Client: The target is the MoaD/ThiS family protein from Caldisericum exile: MARVTIFLHGDLREKLGIERLYLKADTVKDLIEQLKDKFPNLEDDVKFGRLIILINGRNIETLLKEATQLEDFDLVSLTLKDGGMIDFFPPDGGG

The starting minibinder is: DLPEGLSKKEAVKVLTEVLNDPKTSPADKKVLKEGIAAAKAGKEPVVPITLSDSTAARLYKAVSKRKGLADKYMRMPANPDDPNKVNAEIYVAQ

Predicted structure:
Amino acid sequence: MARVTIFLHGDLREKLGIERLYLKADTVKDLIEQLKDKFPNLEDDVKFGRLIILINGRNIETLLKEATQLEDFDLVSLTLKDGGMIDFFPPDGGG
Amino acid sequence: DLPEGLSKKEAVKVLTEVLNDPKTSPADKKVLKEGIAAAKAGKEPVVPITLSDSTAARLYKAVSKRKGLADKYMRMPANPDDPNKVNAEIYVAQ
Repeated sequence: MARVTIFLHGDLREKLGIERLYLKADTVKDLIEQLKDKFPNLEDDVKFGRLIILINGRNIETLLKEATQLEDFDLVSLTLKDGGMIDFFPPDGGG
Repeated sequence: DLPEGLSKKEAVKVLTEVLNDPKTSPADKKVLKEGIAAAKAGKEPVVPITLSDSTAARLYKAVSKRKGLADKYMRMPANPDDPNKVNAEIYVAQ
């Protein structure tokens, strides 16, 4: 079980009232499920791909695409490392 | 063990796009100008640029529009001393 730090950037800090969060999670899937439970108002933003989510500086969408192309991928293969840093950036506010 | 990196021209172009964005604060503009100069100089494979988190996100999106897989061309680690800032790293092809 990995201890990870979640950084909430920009308007997400104001929307959620916090700038960082500490969680224990083994996988990206587990992490996302915990965040949905804690912050249900983020669910649509995650569902529609409006957030930039970086895992140790790597975009989660890129990690999923690379793993799929290597044929060894499933969501379980995106295990979190202890001390991992996850960054959430909001959608661009300008329209 | 560095990512692939942007060409000097590409790095200058994406940094300039963000520099010219009306949403970019004067403080971020100053740092972006320094980053553009560093990218042009080409002395280092990594150009560090500490930006507000909103400006860093716009830079990431600008790279993504051009390259599709921005992770090969930049990183955005959080600033441990200031949660409102990101220590962006632009990788420039040597």

Consultant: Every structure and binding effect here comes from computation rather than measurement.

Client: Would D53E/R75G be a gain or a loss for binding?

Consultant: A predicted loss. Neither the starting binder nor this mutant settles into a reliable pose, so contacts cannot explain it.

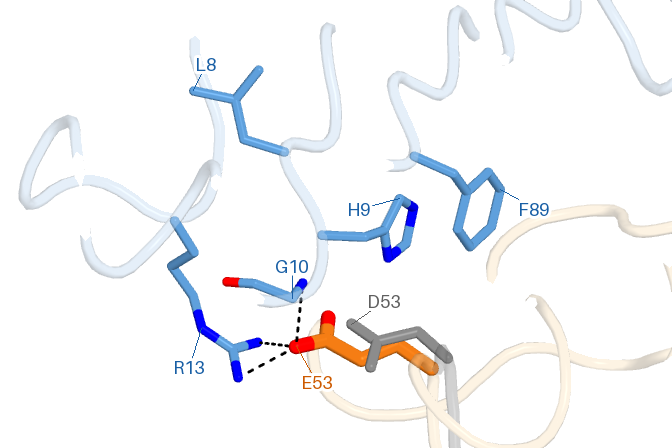
D53E near target H9, G10 and R13, with old side chains gray, new ones orange and target residues blue. The close-ups each come from a single predicted structure, whose polar contacts are dashed; the text follows the consensus of the predictions, so the two can differ.

Client: Real talk, is Y60L/L69Y bad news?

Consultant: Yes, predicted binding suffers. The binder's third helix loses an aromatic ring and a loop gains one, but the docking remains uncertain.

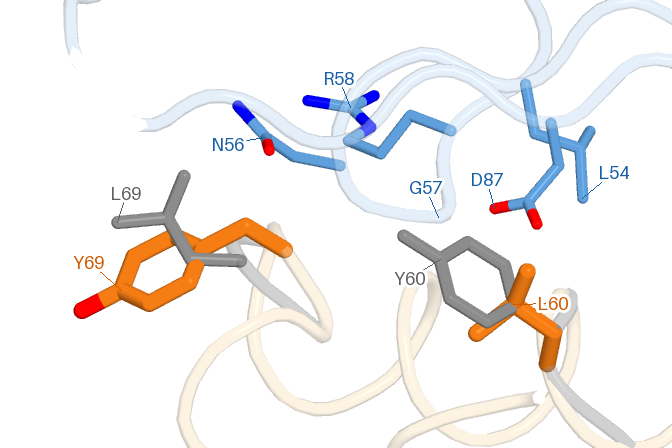
Y60L/L69Y near target L54, G57 and R58, with the old binder overlaid on the new pose.

Client: After D53E/D71F, does the binder hold on more or less avidly?

Consultant: Less avidly, the predictions suggest. One acid lengthens and another becomes aromatic, with no dependable interface to show why that hurts.

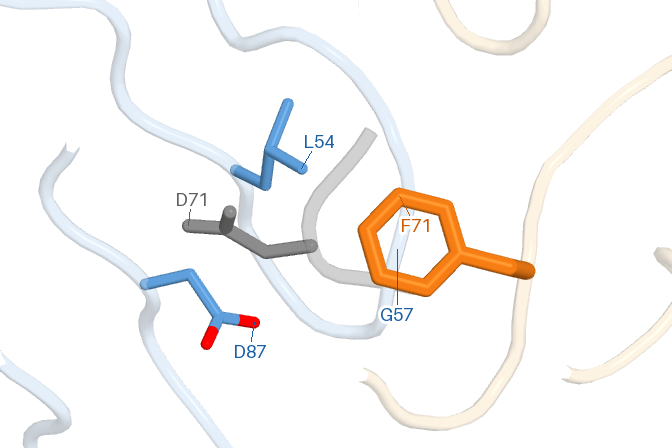
D71F near target L54, G57 and D87, with the old binder overlaid on the new pose.

Client: Tell me plainly whether K23T/D71N helps or harms.

Consultant: It harms predicted binding. Both loop substitutions remove a charge, and the binder's placement stays unresolved. The starting design remains the current lead.

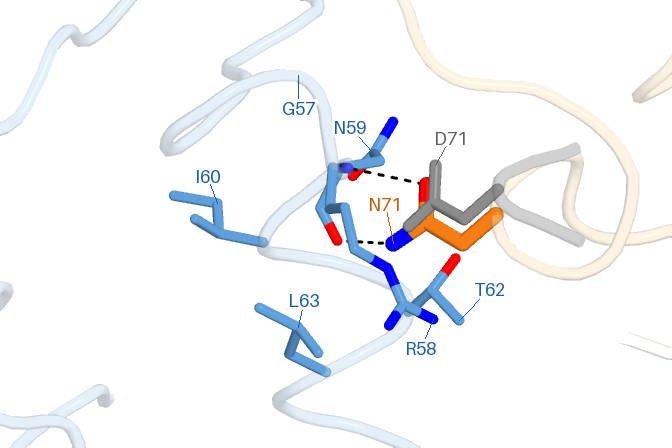
D71N near target R58, N59 and T62.

Client: Could L69Y/A78P weaken the interaction?

Consultant: Unlikely; it is predicted to strengthen it, and becomes the current lead. A credible pose appears, with the binder's Y69 against target T62 and K65, and its P78 against target F7. Proline may stiffen the loop while offering a nonpolar surface to that aromatic ring, though the two substitutions share the credit.

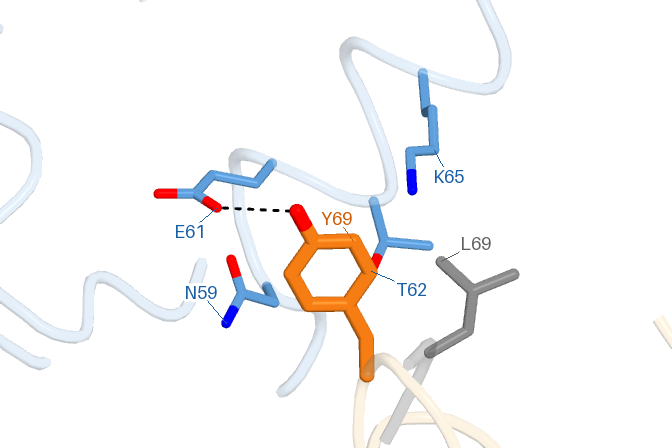
L69Y near target T62 and K65.

Client: In which direction does Y69K/P78A push binding?

Consultant: Downward, as modelled. The rings that rested on target T62, K65 and F7 are gone, and the pose becomes uncertain again. Either loss could be responsible.

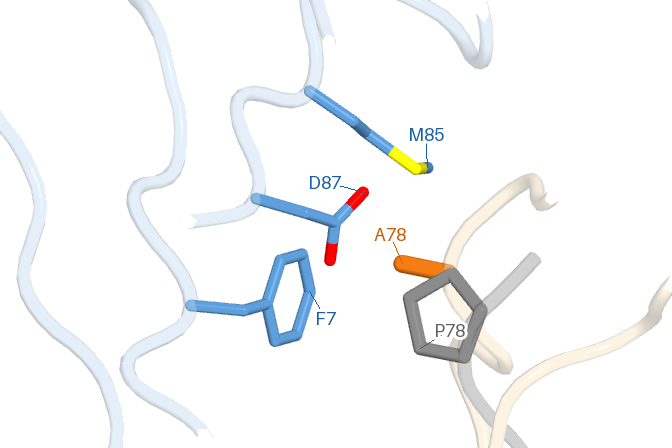
P78A near target F7, M85 and D87.

Client: Would R58A/Y69W be a gain or a loss?

Consultant: A computed loss, with no reliable pose. Alanine removes the binder arginine that lay against target D92, while tryptophan may fit less well than tyrosine beside target T62 and K65.

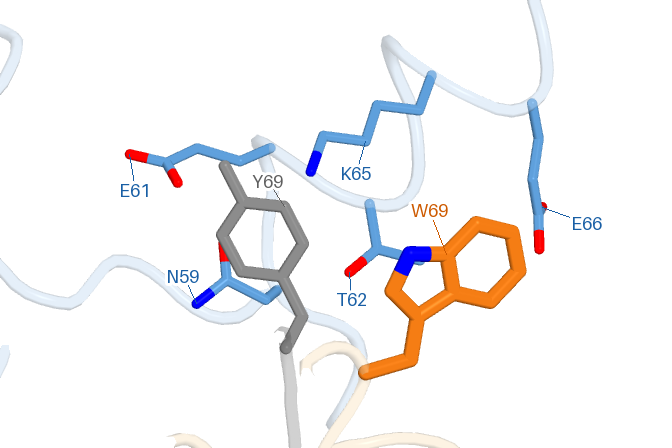
Y69W near target T62 and K65.

Client: Is K61N/M76I bad news for binding?

Consultant: Yes, binding is expected to drop, and the docking turns doubtful. The binder's K61 reached target I52 and D92, and its M76 nestled against target L54 and F89. Shorter asparagine and branched isoleucine may lack the necessary reach.

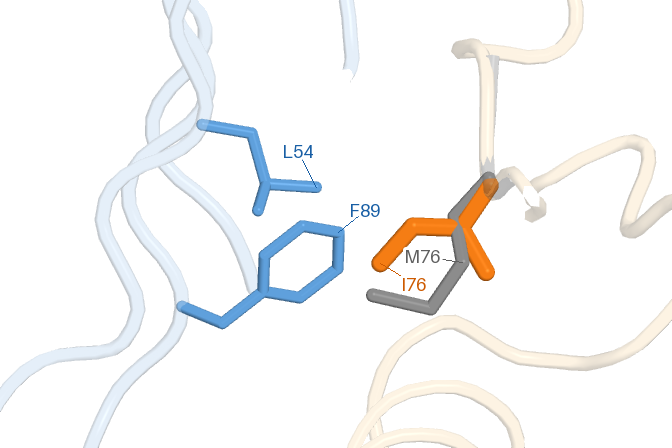
M76I near target L54 and F89, with the mutant overlaid on the earlier pose.

Client: After S54K/K61R, is binding more or less avid?

Consultant: Far more avid in the predictions, making this the current lead. The binder's S54 had no lasting contact, whereas lysine there meets target G10 and forms salt bridges with D11 and E14. Arginine at binder position 61 keeps the contacts with target I52 and D92, adds P91, and hydrogen-bonds to the backbone of R50 and P90. The binder's M76 also gains target I52. Complementary charge and arginine's extra hydrogen-bond donors plausibly both contribute.

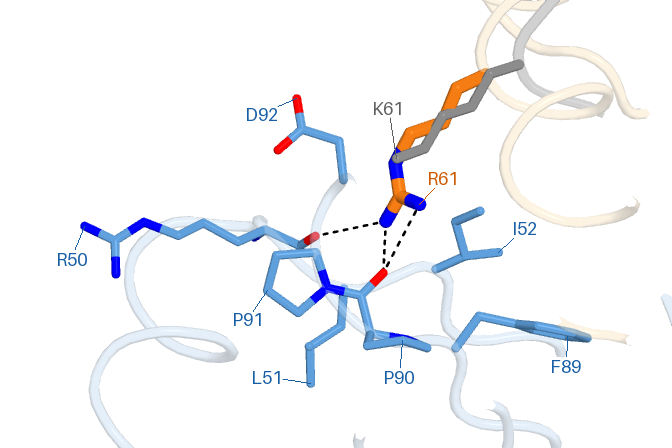
K61R near target R50, I52, P90 and D92.

Client: Does R61K/R66H help or harm?

Consultant: It greatly harms predicted binding, leaving no trustworthy pose. Giving up the binder arginine's bonds to the target backbone at R50 and P90 may matter. Still, an earlier lead docked with lysine there, so R66H could contribute, although binder R66 had no persistent target contact.

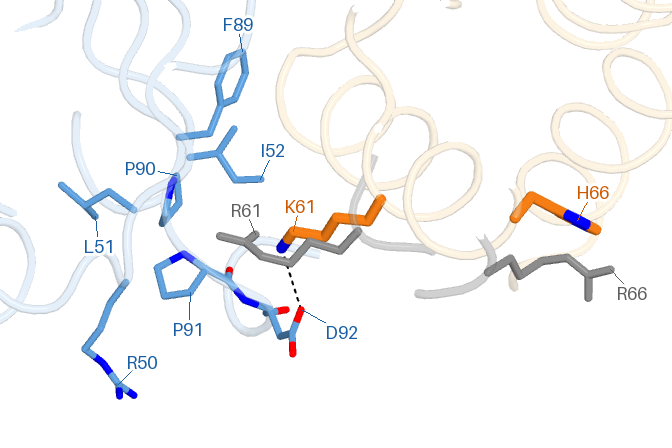
R61K/R66H, with target R50, I52, P90 and D92 shown.

Client: Could P77G/A88M weaken the interaction?

Consultant: Yes, it likely weakens it a great deal. Neither binder position held the target steadily before, and now G77 only grazes target D87. Elsewhere, the binder's Y69 gains target T62, but its D53 loses the hydrogen bond to H9 and contact with F89, and its M76 leaves I52. Perhaps glycine loosens the loop, or methionine disturbs the binder's strand.

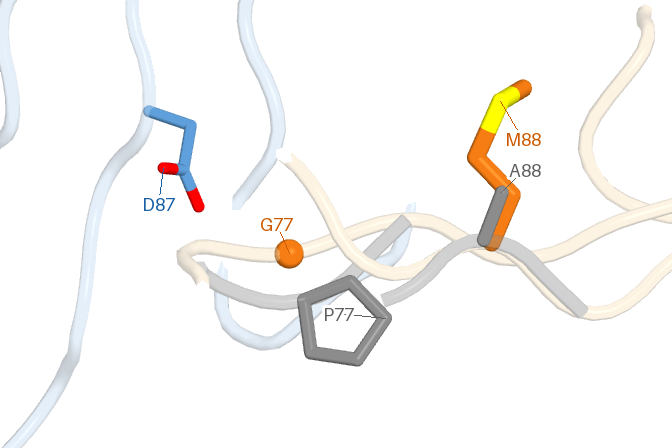
P77G/A88M, with target D87 shown.

Client: Which way does Y60F/P78V push binding?

Consultant: Sharply downward, by prediction. Phenylalanine still lies against target I52 and L54, but lacks the hydroxyl that bonded to N59. Valine keeps target F7 but loses M85 and D87, which proline also touched in the current lead. The binder's R61 loses its bond to target R50 too. Nonpolar contact alone seems insufficient here.

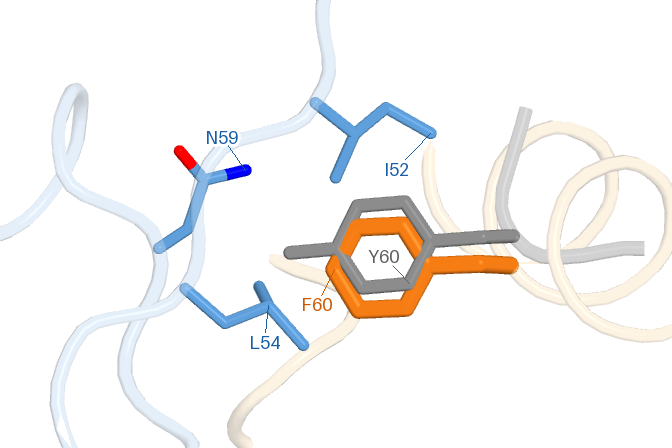
Y60F near target I52, L54 and N59.

Client: Would D53A/R75N be a gain or a loss?

Consultant: A large predicted loss, and the pose becomes unreliable. The binder's D53 hydrogen-bonded to target H9 and the G10 backbone, and formed a salt bridge with R13. Alanine can do none of that. The binder's R75 rested on target G57, though uncomfortably near the positive R58. I suspect the missing acid, but the substitutions are not separated.

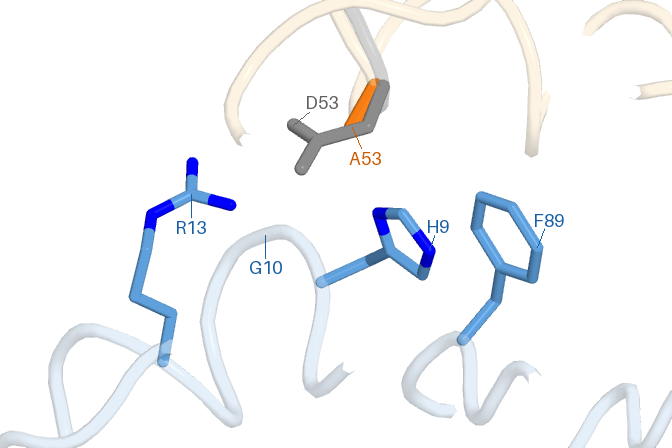
D53A near target H9, G10 and R13, with the mutant overlaid on the earlier pose.

Client: Real talk, is E4K/N84G bad news?

Consultant: No, good news: predicted binding rises, and this becomes the current lead. The contacts do not explain it. Binder position 4 stays out of steady contact, G84 only brushes target R13 where asparagine hydrogen-bonded to it, and the binder's D53 loses contact with target F89.

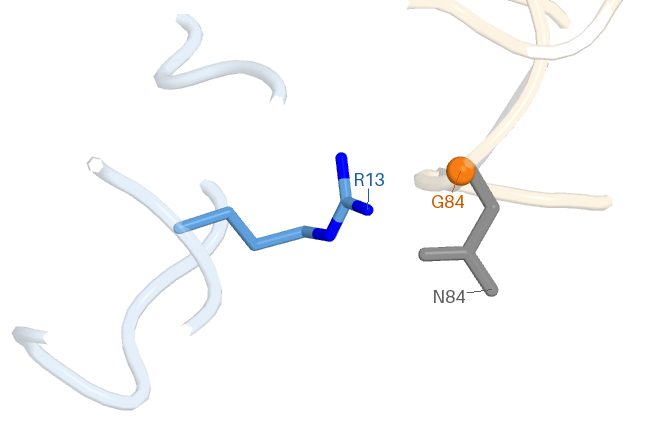
N84G near target R13.

Client: After Y60S/G84A, does the binder bind more or less avidly?

Consultant: Much less avidly in the model, and in a different pose. Serine merely skims target L54 and G57, where tyrosine covered I52 and L54 and bonded to N59. Alanine loses glycine's faint touch on target R13. Serine's hydroxyl probably cannot do tyrosine's job without the ring's bulk and reach.

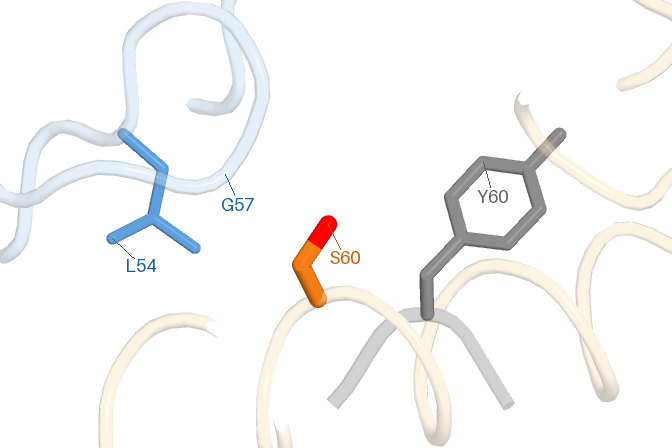
Y60S near target L54 and G57, with the old binder overlaid on the new pose.

Client: Tell me plainly whether V31I/P83G helps or harms.

Consultant: It harms computed binding. Position 31, in the binder's second helix, makes no lasting target contact either way. Glycine at 83 loses proline's contact with target E19, and its backbone bonds to H9 instead of R13. The binder's loop gains contacts through P78 and P80, but its Y60, R75 and M76 lose target L54, G57 and I52, respectively. A more flexible loop may be shifting the interface.

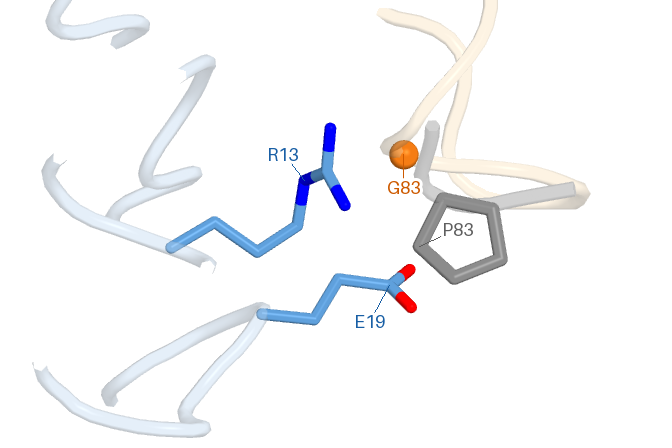
P83G near target R13 and E19.

Client: Which design is best overall?

Consultant: The one carrying E4K/S54K/K61R/L69Y/A78P/N84G, predicted to bind far better than the start, with a confidently modelled interface: DLPKGLSKKEAVKVLTEVLNDPKTSPADKKVLKEGIAAAKAGKEPVVPITLSDKTAARLYRAVSKRKGYADKYMRMPPNPDDPGKVNAEIYVAQ

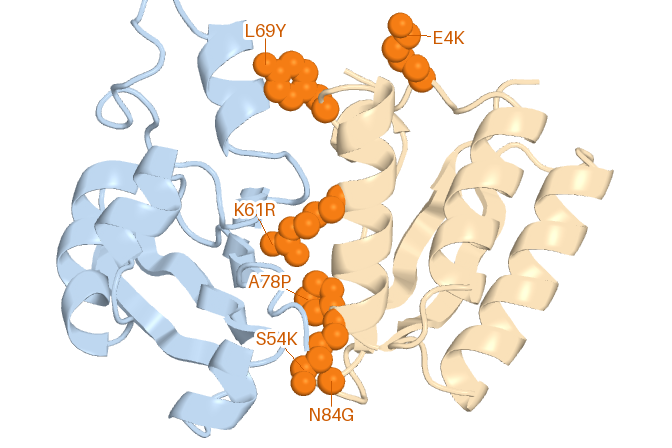
The final complex, with the target pale blue, the binder pale orange and side chains that differ from the start as orange spheres.

Client: What does this target want from a binder?

Consultant: The predictions favor nonpolar cover for the target's strand residues I52, L54 and F89, supplied by binder Y60 and M76 with help from A57 and V86. Tyrosine suits position 60 because it also hydrogen-bonds to target N59.

Around that patch, they favor an acid at binder position 53 for target H9, G10 and R13, lysine at 54 for target D11 and E14, and arginine at 61 for the target backbone at R50 and P90. In the loops, binder D71 engages target R58, N59 and T62, and binder K72 pairs with target E66. The binder's P78 and P83 rest on target F7 and E19, respectively. Its Y69 arrived with the first credible pose but makes no steady contact in the final one.

The predictions argue against shortening the binder's polar anchors, stripping Y60 of its ring or hydroxyl, or replacing the prolines at 77, 78 and 83. Since substitutions always came in pairs, these preferences for individual positions remain inferences.